Varying a nanobody against bacterial thioredoxin

The target is bacterial thioredoxin: MTENLTKETFLEKVFNYEKNKEWTFEGEIPAIIDFYADWCGPCKSLAPIIEDLSNEYEGKVSIYKVDTEAQQELAAAFGIRSIPSMLFCPQNDEPQMAHGALPKTQIEQIIKDVLKVEK

The starting nanobody, numbered sequentially along its chain, is: QVQLQESGGGLVQPGGSLRLSCAASGFTFSDYDMSWVRQAPEKGLEWVSTITDDGSFKYYKDSVKGRFTVSRDNAKNTLYLQMNSLKPEDAAQYYCARDKPTPFILRPFKYDLRGQGTQVTVSS

Predicted complex (target, then binder):
Amino acid sequence: MTENLTKETFLEKVFNYEKNKEWTFEGEIPAIIDFYADWCGPCKSLAPIIEDLSNEYEGKVSIYKVDTEAQQELAAAFGIRSIPSMLFCPQNDEPQMAHGALPKTQIEQIIKDVLKVEK
Amino acid sequence: QVQLQESGGGLVQPGGSLRLSCAASGFTFSDYDMSWVRQAPEKGLEWVSTITDDGSFKYYKDSVKGRFTVSRDNAKNTLYLQMNSLKPEDAAQYYCARDKPTPFILRPFKYDLRGQGTQVTVSS
């Protein structure tokens, strides 16, 4: 099951933007954050793909979700302007945002190219 | 120079309404997300609401959802906060803040506070 983050667990596990001026990734492995809402049709189509990837990349990539309706301060902090949006957090580089419900194979390619993780 | 001037505060009874305005100058207003934040005498700075640069997304602190409405008029360089059903806990100095210019800037959440703020007082 994919963990839903709150503001507090996001600060702890991903990036404490209240204490750090520059991006400082808190995780020990690369991460993906899926920003979604229950009313969003494309988000619903993406959800099973996210669950598959979470299982397939267990131990290699941490995959989290943020409910933008429940975590509006967090969504605002990251300037979410469309959903779904996915934040890709590599270990040692700047994060990147992808917009829209991407096919699984495209997400896997981004994991390889941006996060530098093979299945 | 960046200038933000808040107005519209005042004294209201519980359940009353106020409309805050924030006049912006010295920057391209439509390039920025804008936020409302508040500070009560015994509390730190508290985020209230954010509206995206084109107004397409609006975000609210849980305790004000359904009561407050943020809006903007980019032609007038003005940010608004309609506050309905005001409660004693809403009493605070309210500030408008310039927020981040793009969704790809993953920096610490920064408020660029340049105004004096406007006081909202709710009598019991």

Every structure and every effect of a sequence change here is predicted by computer, not measured.

What does Ile105Met/Pro108Leu/Phe109His do in the binder's CDR3 loop?

Result: It is predicted to be neutral, so the starting design remains the incumbent, the best so far. Pro108 lies against target Phe15, Tyr17, Asn20 and Lys21, whereas leucine meets Tyr17 and Glu18. His109 gives up phenylalanine's contacts with target Tyr17 and Ala77, and residue 105 has no lasting contact in either form. The contacts do not explain why these losses are tolerated.

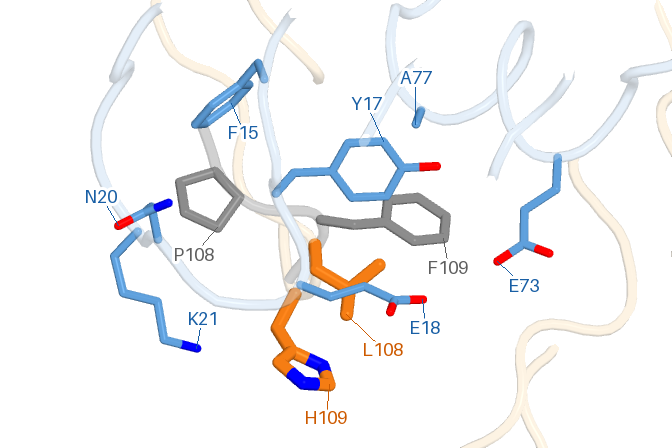
Pro108Leu/Phe109His near target Phe15, Tyr17, Glu18 and Ala77, with old side chains gray, new ones orange and target residues blue. The close-ups each come from a single predicted structure, whose polar contacts are dashed; only those that persist from model to model count as bonds in the text.

How does Tyr59Ser/Lys100Ser/Pro103Trp, spanning CDR2 and CDR3, fare?

Result: Predicted binding is far weaker. In the incumbent, Tyr59 rests on target helix residues Gln72, Ala75 and Ala76 and hydrogen-bonds to the Ile80 backbone. Lys100 bonds to the backbone of target Ala76, and Pro103 meets target Gly79. The mutant cannot be placed reliably on the target. Losing the tyrosine ring is a plausible cause, though the changes are not separated.

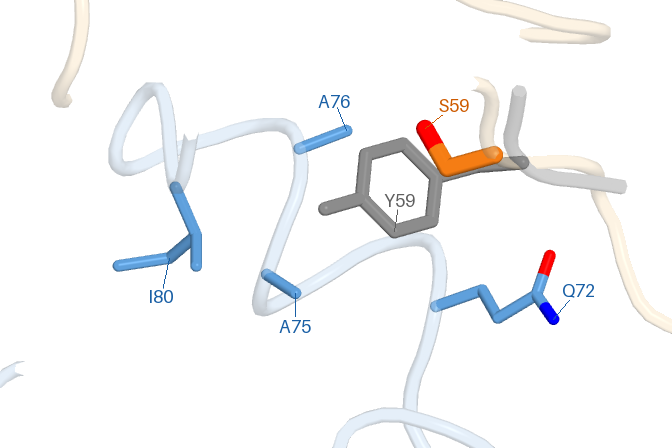
Tyr59Ser beside target Gln72, Ala75, Ala76 and Ile80.

What about Lys100Ser/Ile105Ser/Leu106Phe, all in CDR3?

Result: This mutant is predicted to be beneficial and becomes the incumbent. Leu106 touches target Trp23, Phe78 and Pro95, while phenylalanine reaches Phe78, Leu87, Pro95 and Met97. Neither serine holds a contact, and binder Phe109 picks up target Ala76. An aromatic ring may fill this hydrophobic patch better, but no single change can take the credit.

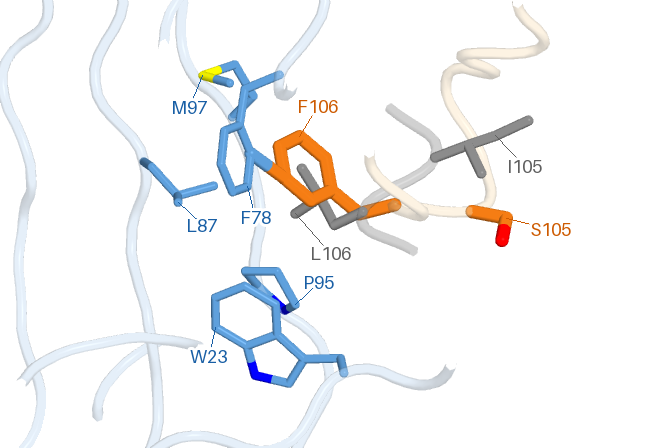
Leu106Phe and Ile105Ser with target Trp23, Phe78, Leu87, Pro95 and Met97.

What happens with Tyr59Leu in CDR2?

Result: Predicted binding is weaker, and tyrosine stays. Leucine still covers target Gln72, Ala75 and Ala76, but it has no hydroxyl to offer the Ile80 backbone. Binder Phe106 also loses target Phe78. Gains elsewhere, including a salt bridge from binder Lys61 to target Glu73, apparently fail to compensate.

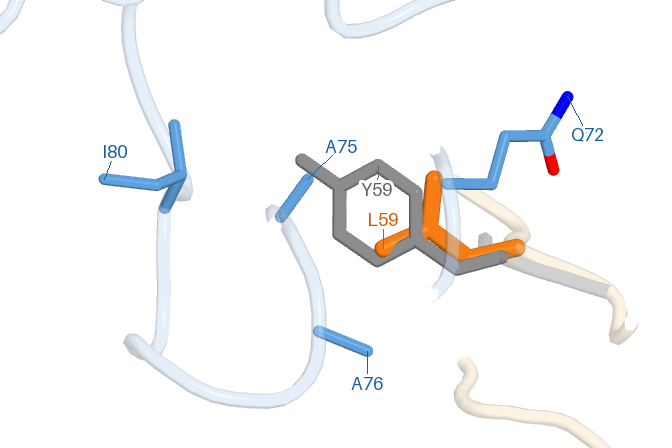
Tyr59Leu beside target Gln72, Ala75, Ala76 and Ile80.

How does Asp53Gln, also in CDR2, compare?

Result: Predicted binding is stronger, and the change is carried forward. Aspartate forms a salt bridge with Arg81 in a target loop, whereas glutamine both hydrogen-bonds to that arginine and lies against it. Binder Thr52 gains contact with it too, and Phe57 reaches target Ile83. With binder Asp33 already supplying a negative charge, a longer, neutral side chain may fit around the arginine better.

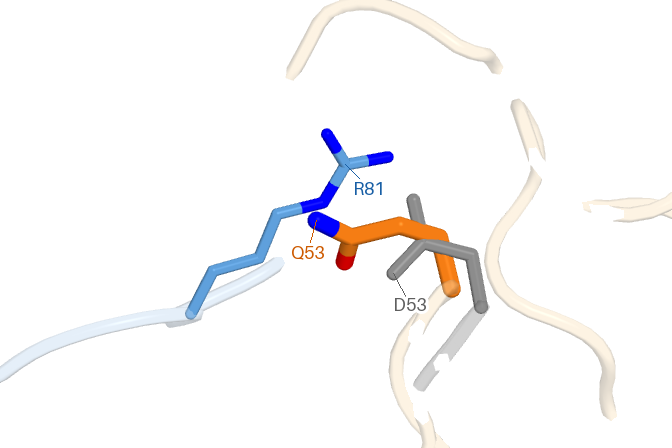
Asp53Gln next to target Arg81.

What is the effect of Pro103Ser in CDR3?

Result: The change is predicted to be neutral and is not kept. Proline only grazes target Phe78 and Gly79, and serine makes no persistent contact. Proline's rigid ring seems to contribute little at this position.

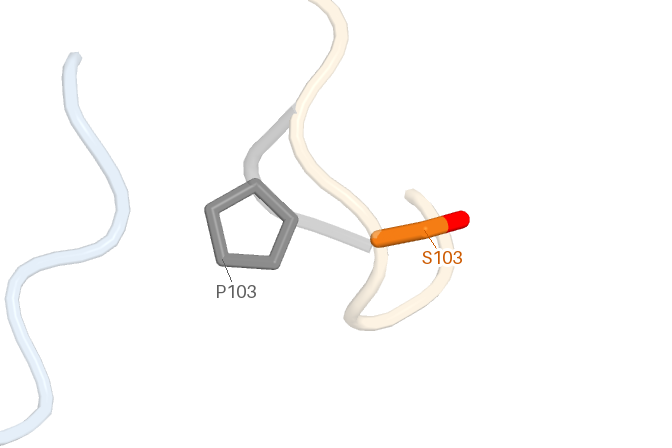
Pro103Ser, with the old binder overlaid on the new pose and no target residue near enough to draw.

What does Phe57Tyr do in CDR2?

Result: It is predicted to be strongly deleterious, so phenylalanine remains. Phe57 nestles against target loop residues Trp39, Arg81, Ser82 and Ile83. Tyrosine keeps Arg81 and Ser82 but loses both hydrophobic partners, and binder Phe106 loses target Leu87. The added hydroxyl probably lacks room or is costly to bury there.

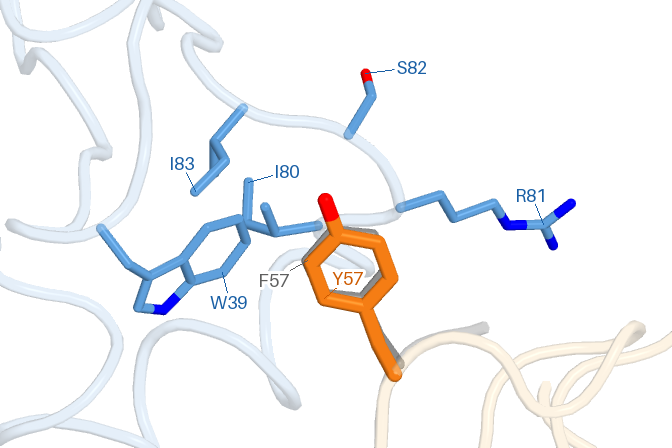
Phe57Tyr among target Trp39, Ile80, Arg81, Ser82 and Ile83.

How does Tyr32Asp/Tyr59Gly/Phe106Arg, with a change in each CDR, perform?

Result: Predicted binding is much weaker, and the incumbent stands. The mutant has no dependable pose, so only the old contacts offer clues. Tyr32 merely brushes target Arg81, but glycine removes the Tyr59 side chain from the target helix. Arginine puts a charge where Phe106 meets the nonpolar target residues Trp23, Phe78, Leu87 and Pro95. Either of those two changes could be costly.

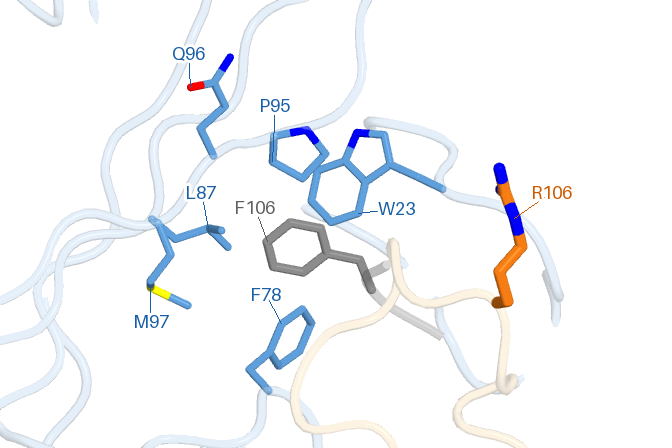
Phe106Arg, with the mutant overlaid on the earlier pose, near target Trp23, Phe78, Leu87 and Pro95.

What about Pro108Lys in CDR3?

Result: This change is predicted to be deleterious and is dropped. Proline sits against target Phe15, Tyr17, Ala77 and Phe78, while lysine finds no stable partner. Nearby, binder Phe106 gains target Phe15 but loses Leu87 and Pro95. A flexible, charged side chain may suit this aromatic surface poorly and unsettle the loop.

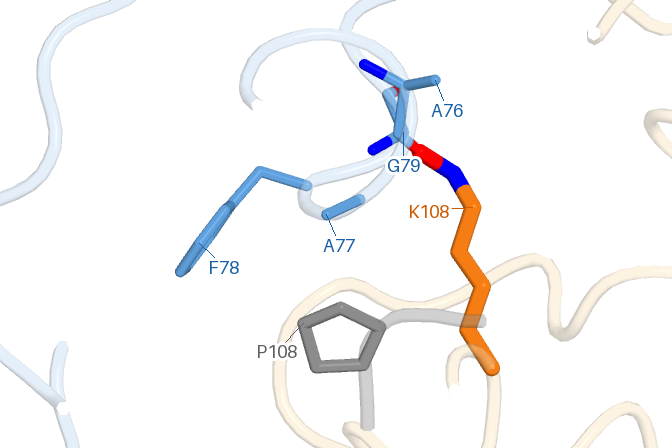
Pro108Lys, with the old binder overlaid on the new pose, near target Ala76, Ala77, Phe78 and Gly79.

What comes of combining Phe57Tyr/Phe106Tyr/Pro108Ile across CDR2 and CDR3?

Result: Predicted binding is far weaker, and none of the changes is kept. Tyr57 again lacks target Trp39 and Ile83. Tyr106 retains only Trp23 of its target patch, and Ile108 just skims target Ala77, leaving proline's aromatic partners behind. Phe57Tyr alone produces a large drop, so the cost of the other two is uncertain.

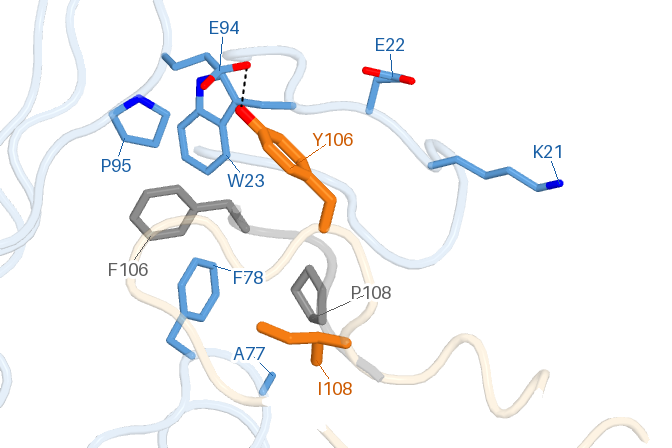
Phe106Tyr and Pro108Ile near target Trp23, Ala77, Phe78 and Pro95.

How does Phe57Glu/Tyr59Trp/Arg107Trp fare in the same two loops?

Result: The mutant is predicted to be strongly deleterious, leaving the incumbent in place. No reliable complex emerges. Glutamate brings a charge to where Phe57 meets target Trp39 and Ile83, and tryptophan may be too bulky for Tyr59's place on the target helix. Arg107 has only glancing contact with target Lys21 and Glu22 in the incumbent, making the CDR2 changes the likelier causes.

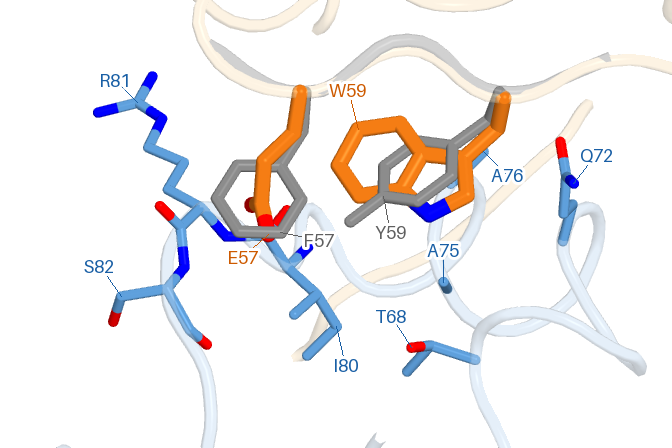
Tyr59Trp and Phe57Glu, with the mutant overlaid on the earlier pose, near target Gln72, Ala76, Ile80 and Arg81.

What does Tyr59Leu do now that the binder carries Gln53?

Result: Predicted binding is much weaker, and tyrosine is retained. Leucine again keeps the helix contacts and loses the hydrogen bond to target Ile80. This time binder Gln53 also lets go of target Arg81, and Phe57 loses target Ser82. Tyrosine's bond may help hold the rest of CDR2 against that target loop.

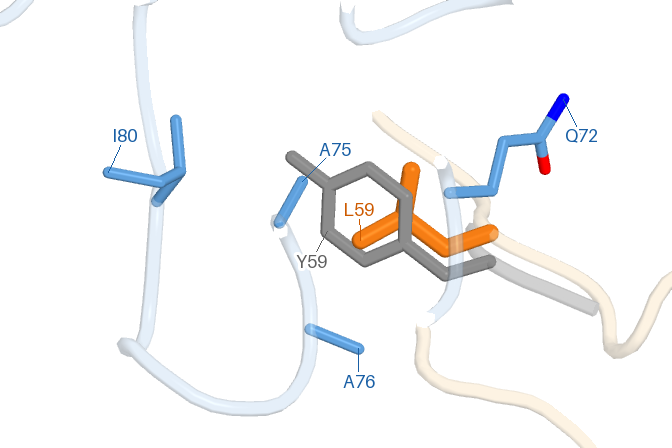
Tyr59Leu with target Gln72, Ala75, Ala76 and Ile80.

What happens with Asp33Tyr in CDR1?

Result: It is predicted to be strongly deleterious, so aspartate stays. Asp33 forms a salt bridge with target Arg81, and the mutant has no trustworthy pose. The lost charge pairing is a likely reason, although tyrosine's bulk could also interfere.

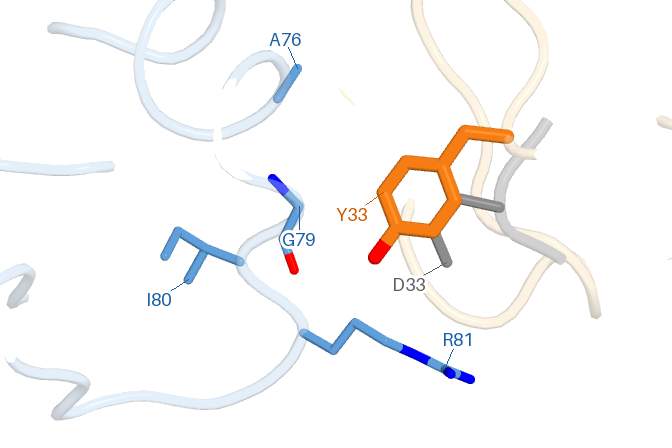
Asp33Tyr near target Ala76, Gly79, Ile80 and Arg81.

How does the CDR3 charge reversal Lys110Glu compare?

Result: Predicted binding is stronger, making this mutant the incumbent. Neither lysine nor glutamate contacts the target consistently, so direct contacts do not explain the gain. An effect on loop shape or overall charge is possible.

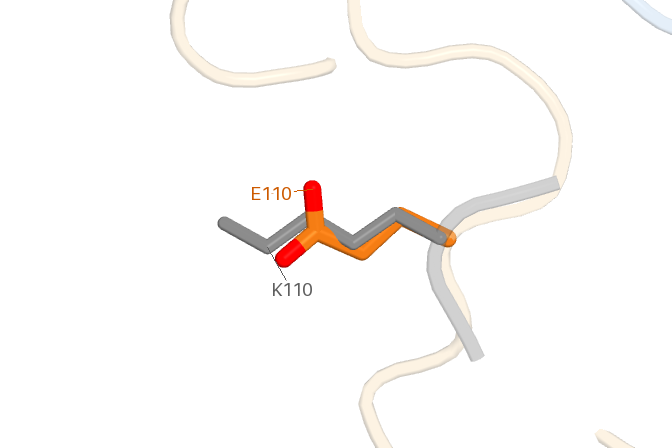
Lys110Glu, with no target residue close enough to show.

What does Asp31Tyr/Phe57His/Ser105His do across the three CDRs?

Result: This combination is predicted to be strongly deleterious and is set aside. The smaller, more polar His57 only brushes target Ile80 and Arg81, giving up phenylalanine's fit against Trp39, Ser82 and Ile83. Binder residue 31 loses a faint contact with target Arg81, as does residue 105 with target Glu22 and Glu94. Position 57 is the likeliest cause, though it is not isolated here.

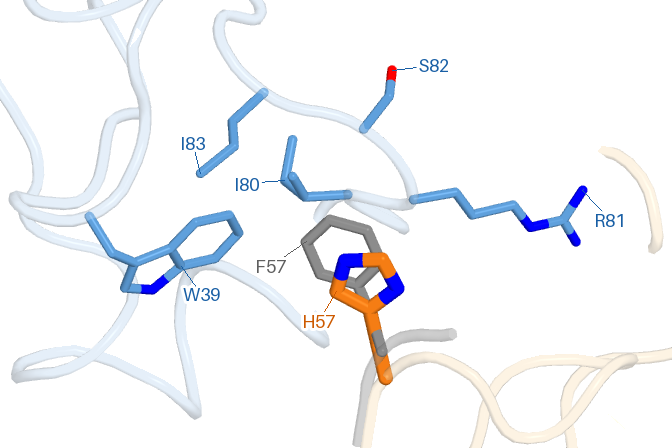
Phe57His among target Trp39, Ile80, Arg81, Ser82 and Ile83.

What is the effect of Thr52Tyr/Phe57Trp/Phe106Met in CDR2 and CDR3?

Result: Predicted binding is weaker, and the incumbent holds. Where Thr52 touches only target Arg81, tyrosine adds Gly79 and Ile80, with a hydrogen bond to the latter's backbone. Trp57 bonds to the backbone of target Arg81 but loses Trp39, Ser82 and Ile83. Met106 trades target Phe78 and Pro95 for slight contact with Phe15 and Trp23, and binder Gln53 releases target Arg81. The new bonds seem insufficient to offset these losses.

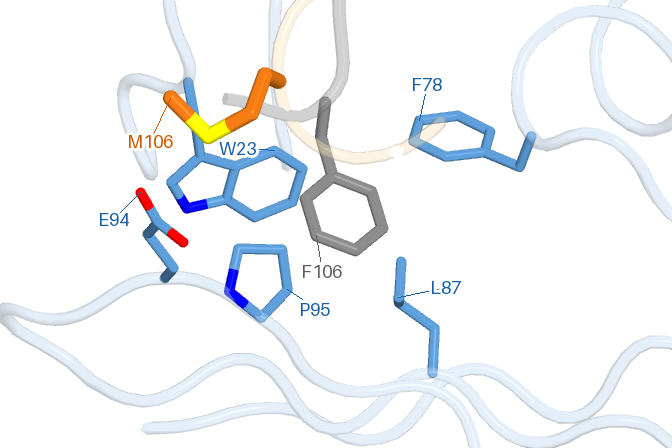
Phe106Met near target Trp23, Phe78, Leu87, Glu94 and Pro95.

The best design overall carries Asp53Gln/Lys100Ser/Ile105Ser/Leu106Phe/Lys110Glu. Its predicted binding is far stronger than the starting design's, and its interface is modelled with confidence.

Its sequence is: QVQLQESGGGLVQPGGSLRLSCAASGFTFSDYDMSWVRQAPEKGLEWVSTITQDGSFKYYKDSVKGRFTVSRDNAKNTLYLQMNSLKPEDAAQYYCARDSPTPFSFRPFEYDLRGQGTQVTVSS

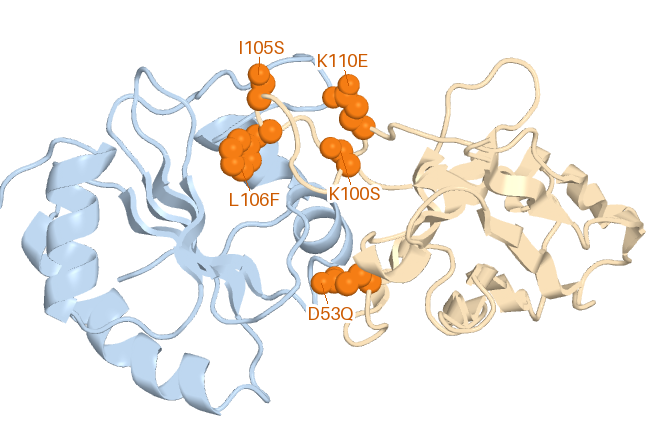
The whole final complex, with the target pale blue, the binder pale orange and side chains that differ from the start as orange spheres.

Against this thioredoxin, the predictions favor a binder that surrounds target Arg81 with a negative charge at position 33 and a neutral hydrogen-bonding glutamine at 53. They favor phenylalanine at 57, against target Trp39 and Ile83, and tyrosine at 59, which both covers the target helix and bonds to the Ile80 backbone. Binder framework residues Trp47, Tyr60 and Lys65 also meet that helix but are not varied.

In CDR3, the favored design has a nonpolar ring at 106 against target Phe78 and Pro95, with Pro108 and Phe109 on the neighboring surface, although a mutant replacing that pair is predicted to be neutral. Glutamate is preferred to lysine at 110 for reasons that remain unclear. The predictions argue against tyrosine at 33 or 57, leucine at 59 and lysine at 108. Other replacements for Phe57, Tyr59 and Phe106 also look unfavorable, but that evidence comes only from combined changes.